# Minibinder contacts on a DUF982 domain

A binder at this site has to cover exposed leucines on a helical surface while accommodating the acidic side chains around them and a neighbouring loop rich in backbone polar groups. The target is a DUF982 domain-containing protein from Hyphomicrobiales, and the binder is a 91-residue minibinder.

Target sequence: MRTELDTKQFAEPVLVRLSSGIVSIGSVQEASDLLASVEWPGPRDELHANALETCLKVLDGHRSTGDARARLVDAALAAGIYSDAVR

Starting binder: MEEYKREIIEELKKVEEEYVKRFPEKNDPVAFILELQIRRFSDAETLEEYENVRKQHIYLMRPAKPTPEKLVYLKRFLALLERFVERARAQ

Predicted starting complex, target first:
Amino acid sequence: MRTELDTKQFAEPVLVRLSSGIVSIGSVQEASDLLASVEWPGPRDELHANALETCLKVLDGHRSTGDARARLVDAALAAGIYSDAVR
Amino acid sequence: MEEYKREIIEELKKVEEEYVKRFPEKNDPVAFILELQIRRFSDAETLEEYENVRKQHIYLMRPAKPTPEKLVYLKRFLALLERFVERARAQ
């Protein structure tokens, strides 16, 4: 019950470039879905694995949402899909 | 329980080995999930941790969107996790 009412939203969304276009990832749940999905363009390397594992640990109540967001950004940068609104 | 855990790990690895032999495609989320879950099961030490690996396996199967023939392997893997958790609870 300790996580029943917890929000799993990121303080700021992460924007990623997928084949479907730019997608806004606003929560740990959305991040884990992306990382486990066919839409992640690869590679499924150690940064990718660490990001997904961190998301799962947040969903278990053992890590912070900020940590999961940072790990997703690390994986997205390494995969070359990270997007920001800056020119 | 350590001996039984080693037996389950061996069976989990056989499922993964059969899967990658049959589906050798690059960047396959199912292959990744099988590999990750073996590591997470191997690292687990408490009943709560084993139950989390089992629950998360079910959770991960949906975004992977496996074809029916790939889903068979994810379900065989899940059944092994369930066997282990059931015995661990009975201690």

Every structure and effect described here comes from a computational prediction of the interface, and none is measured. Each mutant is built on the current lead, the best design so far, and compared with it. Residues belong to the binder unless assigned to the target.

## The loop edge and helix 2

Asp28Gly removes a loop side chain that only grazes target Arg44. The mutation is predicted to be neutral and is not kept. Gly28 stays marginal, while Asn27 shifts its hydrogen bonds from the backbone of target Trp40 and Pro41 toward target Gly42 and packs against target Pro43. The aspartate appears to contribute little.

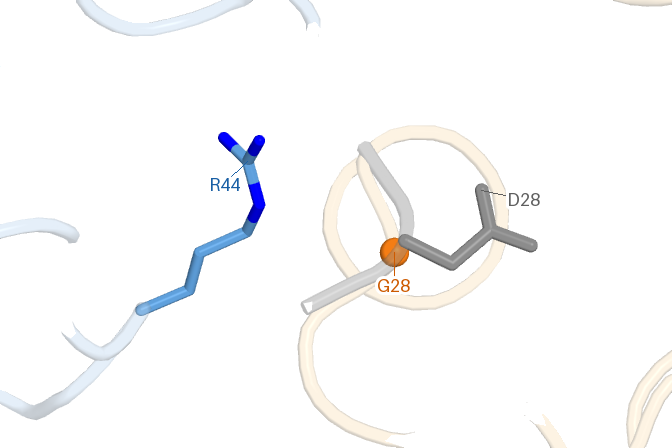
Asp28Gly beside target Arg44, with the old side chain gray, the new one orange and target residues blue. Each close-up shows one of several predicted models, with close polar atoms joined by dashes; the text counts only contacts that most of the models share.

Pro29Ala and Ala64Gln come together. Pro29, in helix 2, rests on target Ser37, Val38 and Arg44, while Ala64, in helix 3, skims target Ala36 and Val38. This mutant ranks higher and becomes the current lead. Both new residues make only light contact, and Asn27 shifts as it does in the neutral Asp28Gly. The contacts do not explain the gain, and neither mutation can be credited alone.

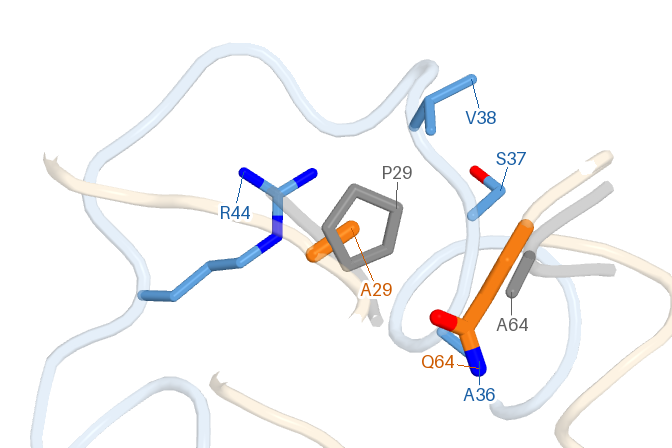
Pro29Ala and Ala64Gln with target Ala36, Ser37, Val38 and Arg44.

Leu36Phe enlarges a helix 2 residue that lies against target Leu52. It is predicted to improve binding and is carried forward. The ring reaches target Ala49, Leu52, Glu53 and Leu56, and Tyr59 gains packing on target Leu56 and Leu59. Broader coverage of the hydrophobic surface is the likely reason.

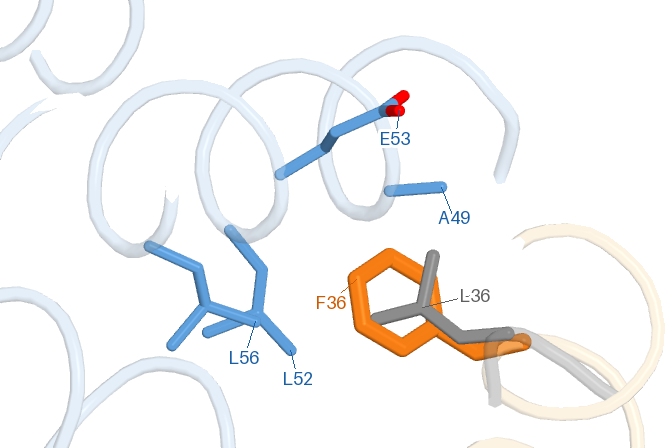
Leu36Phe with target Ala49, Leu52, Glu53 and Leu56.

Ala29Glu with Arg40Asn replaces an alanine seated on target Val38 and an arginine at the fringe of target Glu53 and Leu56. The pair ranks much lower, and no reliable bound arrangement emerges. A carboxylate beside valine may be costly, as may losing a positive charge near glutamate, but the effects cannot be separated.

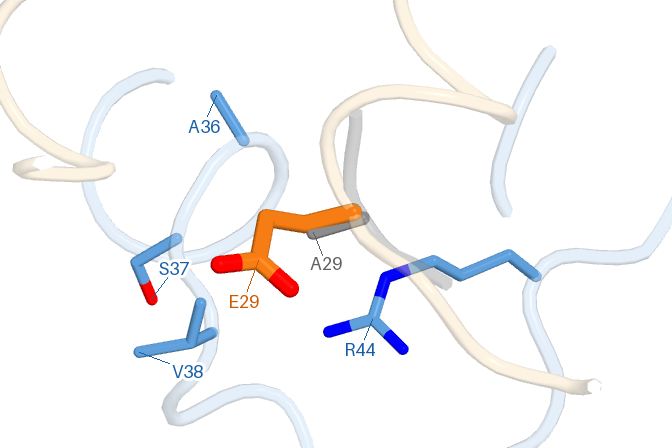
Ala29Glu overlaid on the earlier design's pose, with target Ala36, Ser37, Val38 and Arg44.

Phe32Leu and Phe36Tyr alter neighbouring rings on helix 2. Phe32 contacts target Arg44, His48, Ala49 and Leu52, and Phe36 covers the adjoining patch through target Leu56. Together they are predicted to be strongly deleterious, leaving the binder's placement uncertain. Leucine may underfill the first site, or the added hydroxyl may suit the second poorly.

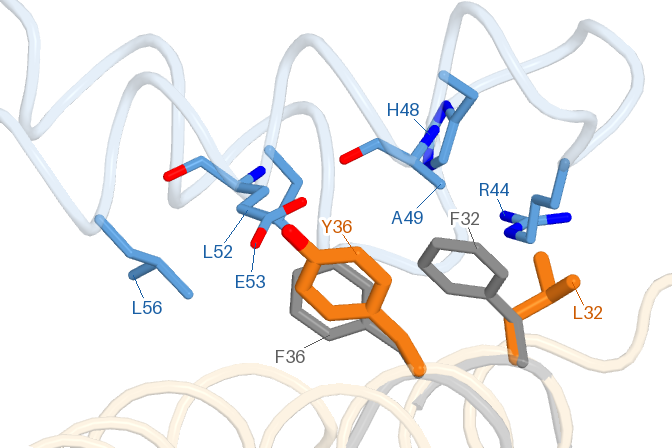
Phe32Leu and Phe36Tyr overlaid on the earlier design's pose, with target Arg44, His48, Ala49, Leu52, Glu53 and Leu56.

## The charged rim and the aromatic centre

Lys55Arg changes a helix 3 residue with no persistent target contact. The ranking holds level, and the lead is unchanged. Arginine also finds no partner, which probably explains the indifference. Elsewhere, Gln64 gains a hydrogen bond to the backbone of target Ala36, and Arg39 loses its salt bridge to target Glu46.

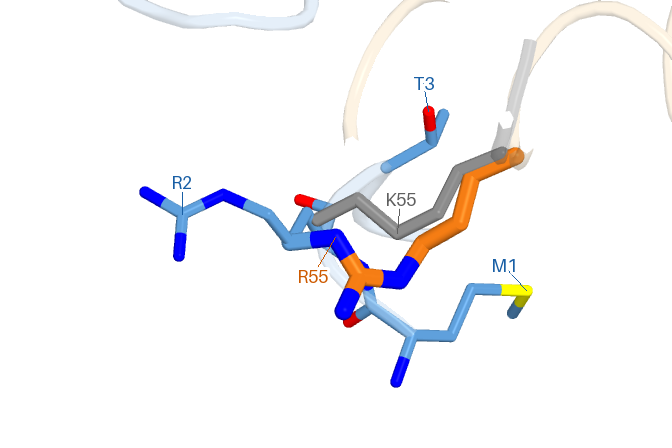
Lys55Arg with target Met1, Arg2 and Thr3.

Phe32Ile replaces only the ring lying on target Arg44, His48, Ala49 and Leu52. It is predicted to impair binding severely, with no dependable docking. Since the mutant containing Leu32 also fares badly, this site probably needs the reach and flat face of an aromatic ring as well as hydrophobicity.

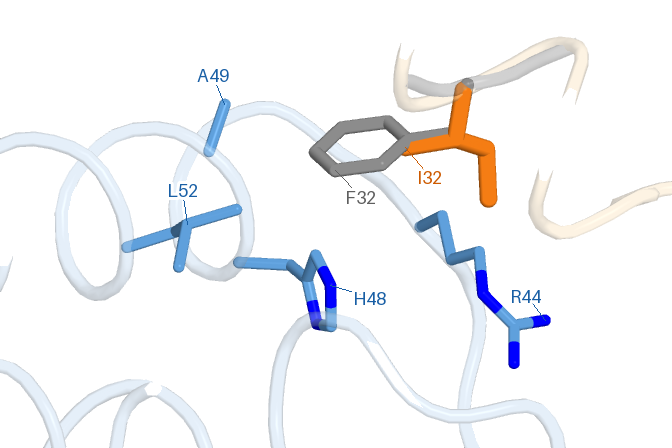
Phe32Ile overlaid on the earlier design's pose, with target Arg44, His48, Ala49 and Leu52.

Arg39Lys keeps the charge of a helix 2 residue that pairs with target Glu46. The predicted effect is neutral, so arginine stays. Lysine makes no lasting contact, suggesting that this salt bridge is dispensable.

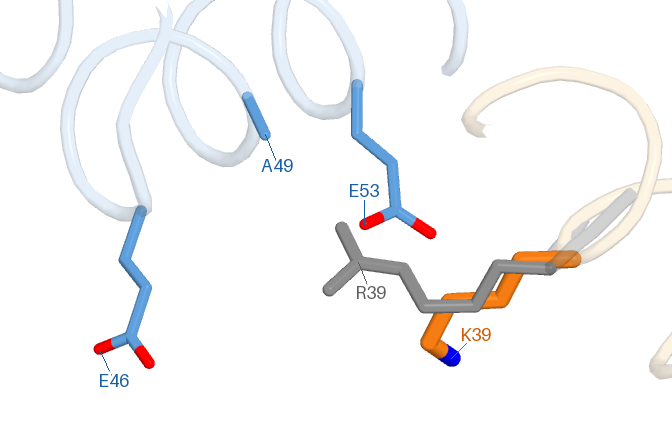
Arg39Lys with target Glu46, Ala49 and Glu53.

## Helix 3 and the patch around target Asp60

Asn52Lys lengthens a helix 3 side chain that packs against target Asp60 and hydrogen-bonds to it. The mutant ranks alongside the lead and is set aside. Lysine keeps the packing but hydrogen-bonds to target His62 instead, plausibly an even trade.

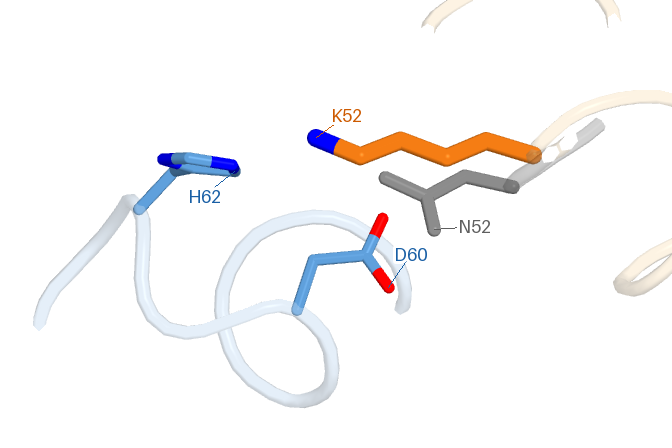
Asn52Lys with target Asp60 and His62.

Glu48Tyr puts a ring in place of a helix 3 glutamate that hydrogen-bonds to target His62. It ranks far lower, and the complex cannot be modelled with confidence. The lost hydrogen bond, lost charge or added bulk could each contribute.

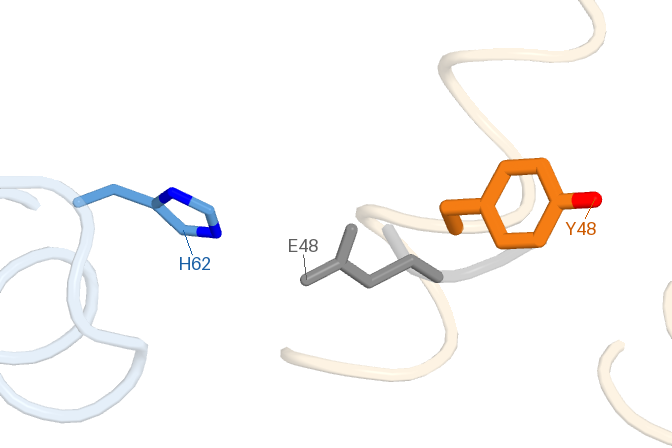
Glu48Tyr overlaid on the earlier design's pose, with target His62.

Phe36Tyr with Tyr59Phe adds a hydroxyl to the ring over target Ala49, Leu52, Glu53 and Leu56, and removes one in helix 3. Tyr59 hydrogen-bonds to target Ser32, Asp33 and the Gln29 backbone, and packs on target Ser32, Leu56 and Leu59. The combination is predicted to be highly deleterious. Tyr36 loses target Ala49, and Phe59 has no stable contact at all. The hydroxyl may anchor ring 59, but Tyr36 appears in both this and an earlier poor mutant and could also be responsible.

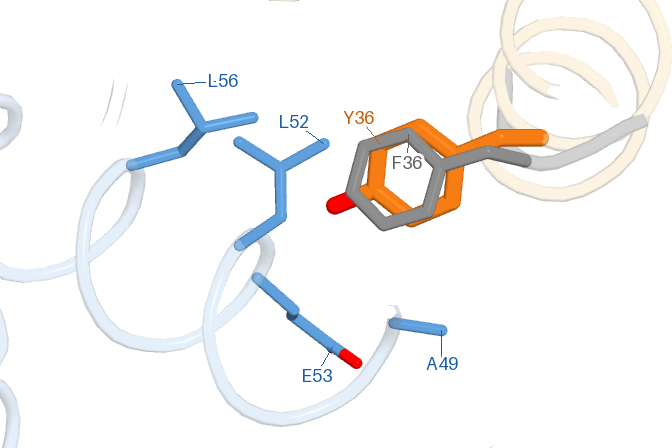
Phe36Tyr with target Ala49, Leu52, Glu53 and Leu56.

Asn52Gln extends the amide that packs on and hydrogen-bonds to target Asp60. Predicted binding is essentially unchanged, and Asn52 remains. Glutamine keeps only the packing, so, as with lysine, that hydrogen bond seems optional.

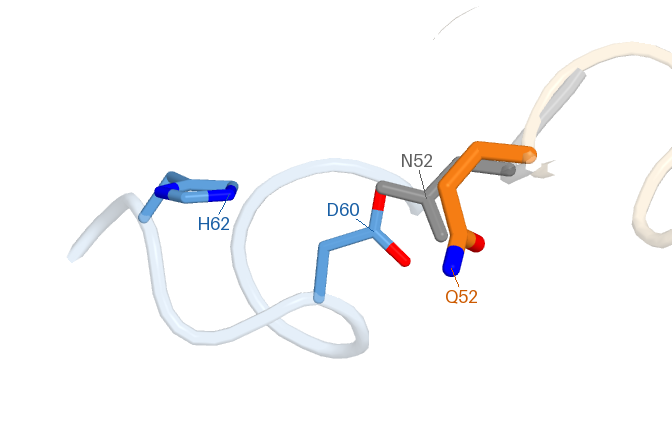
Asn52Gln with target Asp60 and His62.

Gln56His changes a helix 3 residue that packs on target Leu56 and hydrogen-bonds to its backbone and to target Asp60. The mutation is predicted to be beneficial, giving a new current lead. Histidine gives up the backbone bond but keeps the other contacts. Salt bridges appear from Arg40 to target Glu53 and from Lys55 to target Asp60, although Tyr59 loses its bonds to target Gln29 and Asp33. A compact polar ring may suit this boundary between leucine and aspartate and let nearby charges pair.

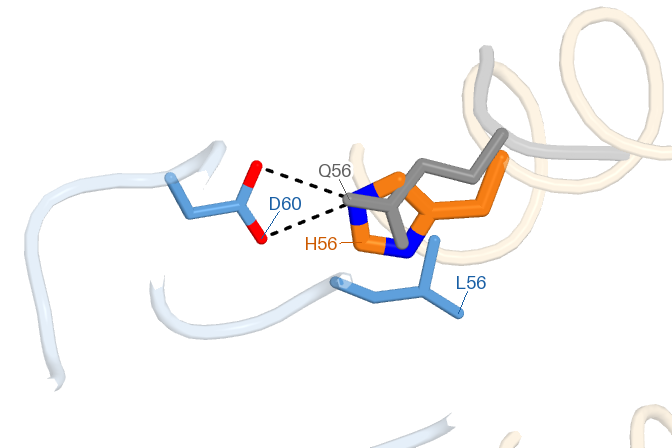
Gln56His with target Leu56 and Asp60.

## The loop edge and the helix 3 face

Asp28Thr and Ala29Trp replace the aspartate grazing target Arg44 and the alanine on target Val38. The pair ranks far below the lead. Thr28 makes no regular contact, and Trp29 still packs only on target Val38. Asn27 loses its packing on target Pro43 and its bonds to the backbone of target Gly42 and Arg44. Tryptophan may push the loops apart, though it is not tested alone.

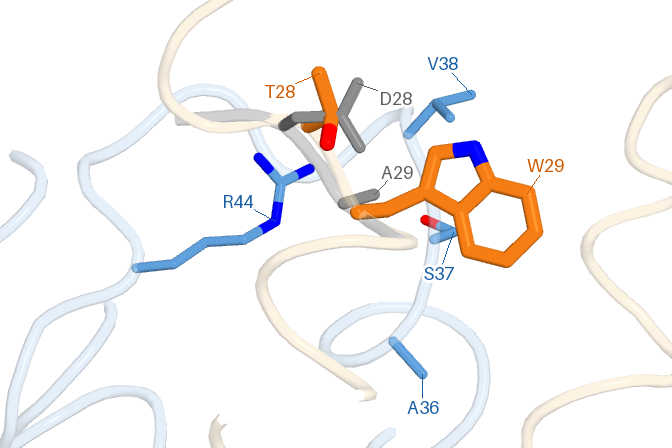
Asp28Thr and Ala29Trp with target Ala36, Ser37, Val38 and Arg44.

Asp28Asn with Leu60Tyr changes the same marginal aspartate and a helix 3 leucine lying on target Leu52 and Leu56. This is predicted to impair binding greatly. Asn28 remains peripheral, and Tyr60 adds contact with target Ala36, but Asn27 loses target Pro43 and its backbone bonds with target Arg44. The larger ring may shift the binder, although a role for Asn28 cannot be excluded.

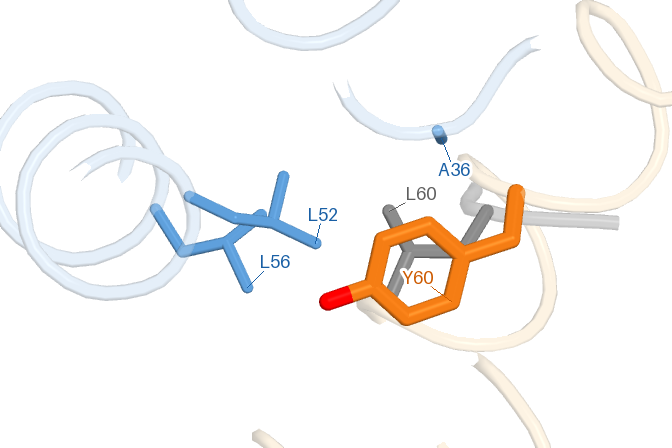
Leu60Tyr with target Ala36, Leu52 and Leu56.

Glu48Ile replaces a glutamate that, in this lead, only brushes target His62. The mutant ranks much lower and yields no trustworthy complex. So faint a contact does not explain the result. With tyrosine also disfavored, the charge or its support of the binder's own helix may matter.

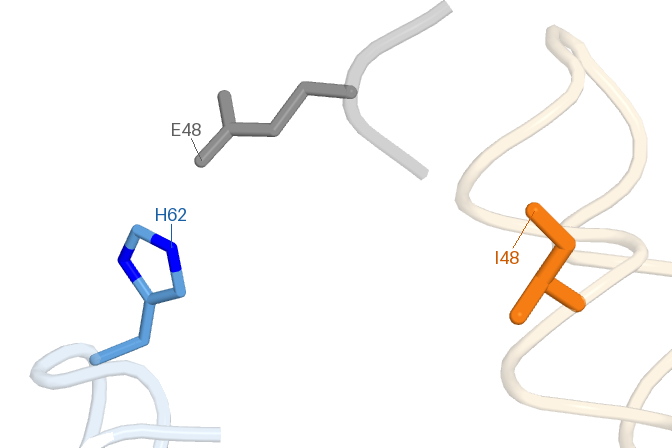
Glu48Ile overlaid on the earlier design's pose, with target His62.

Pro63Val changes a helix 3 residue resting on target Asp33, Ala36 and Ser37. It is predicted to be neutral and is not adopted. Valine covers the same residues, so a compact nonpolar side chain may suffice. Tyr59 regains bonding to target Asp33, while it and Leu60 lose some leucine packing.

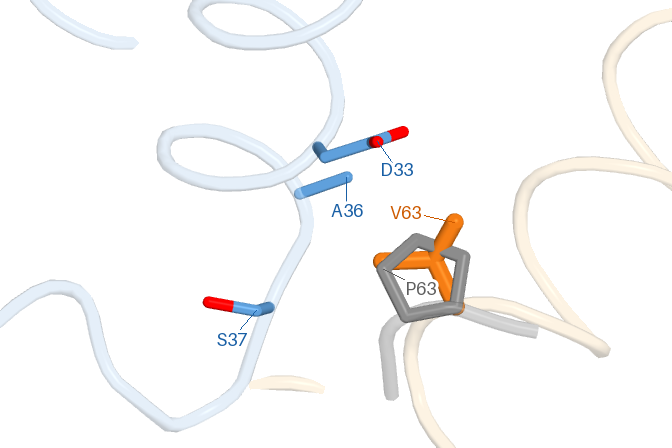
Pro63Val with target Asp33, Ala36 and Ser37.

## The resulting interface

The best design carries Pro29Ala, Leu36Phe, Gln56His and Ala64Gln. It ranks far higher than the starting binder, and its interface is predicted with confidence.

Final binder: MEEYKREIIEELKKVEEEYVKRFPEKNDAVAFILEFQIRRFSDAETLEEYENVRKHHIYLMRPQKPTPEKLVYLKRFLALLERFVERARAQ

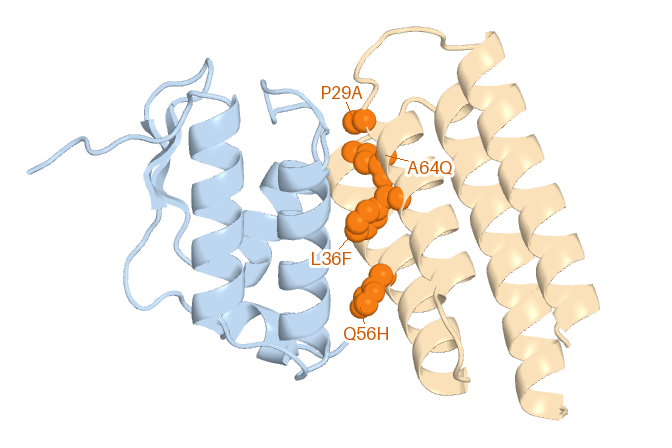
The whole final complex, with the target pale blue, the binder pale orange and side chains that differ from the start as orange spheres.

The predictions favor a hydrophobic centre, with Phe32 over target Arg44, His48 and Ala49, and Phe36 and Leu60 covering target Leu52 and Leu56. Beside it, they favor His56 between target Leu56 and Asp60, and Tyr59 packing on the leucines while hydrogen-bonding to target Ser32. At the edge, Asn27 binds the target's loop backbone next to a small residue at 29. Arg40, Lys55 and Arg62 pair with target Glu53, Asp60 and Asp33, respectively, while positions 39, 52 and 63 tolerate the alternatives tried.

The clearest changes to avoid are an aliphatic residue at 32 and a hydrophobic replacement for Glu48. Glutamate or tryptophan at 29, asparagine at 40, tyrosine at 36 or 60, and phenylalanine at 59 also warrant caution, though each is predicted to be deleterious only as part of a pair.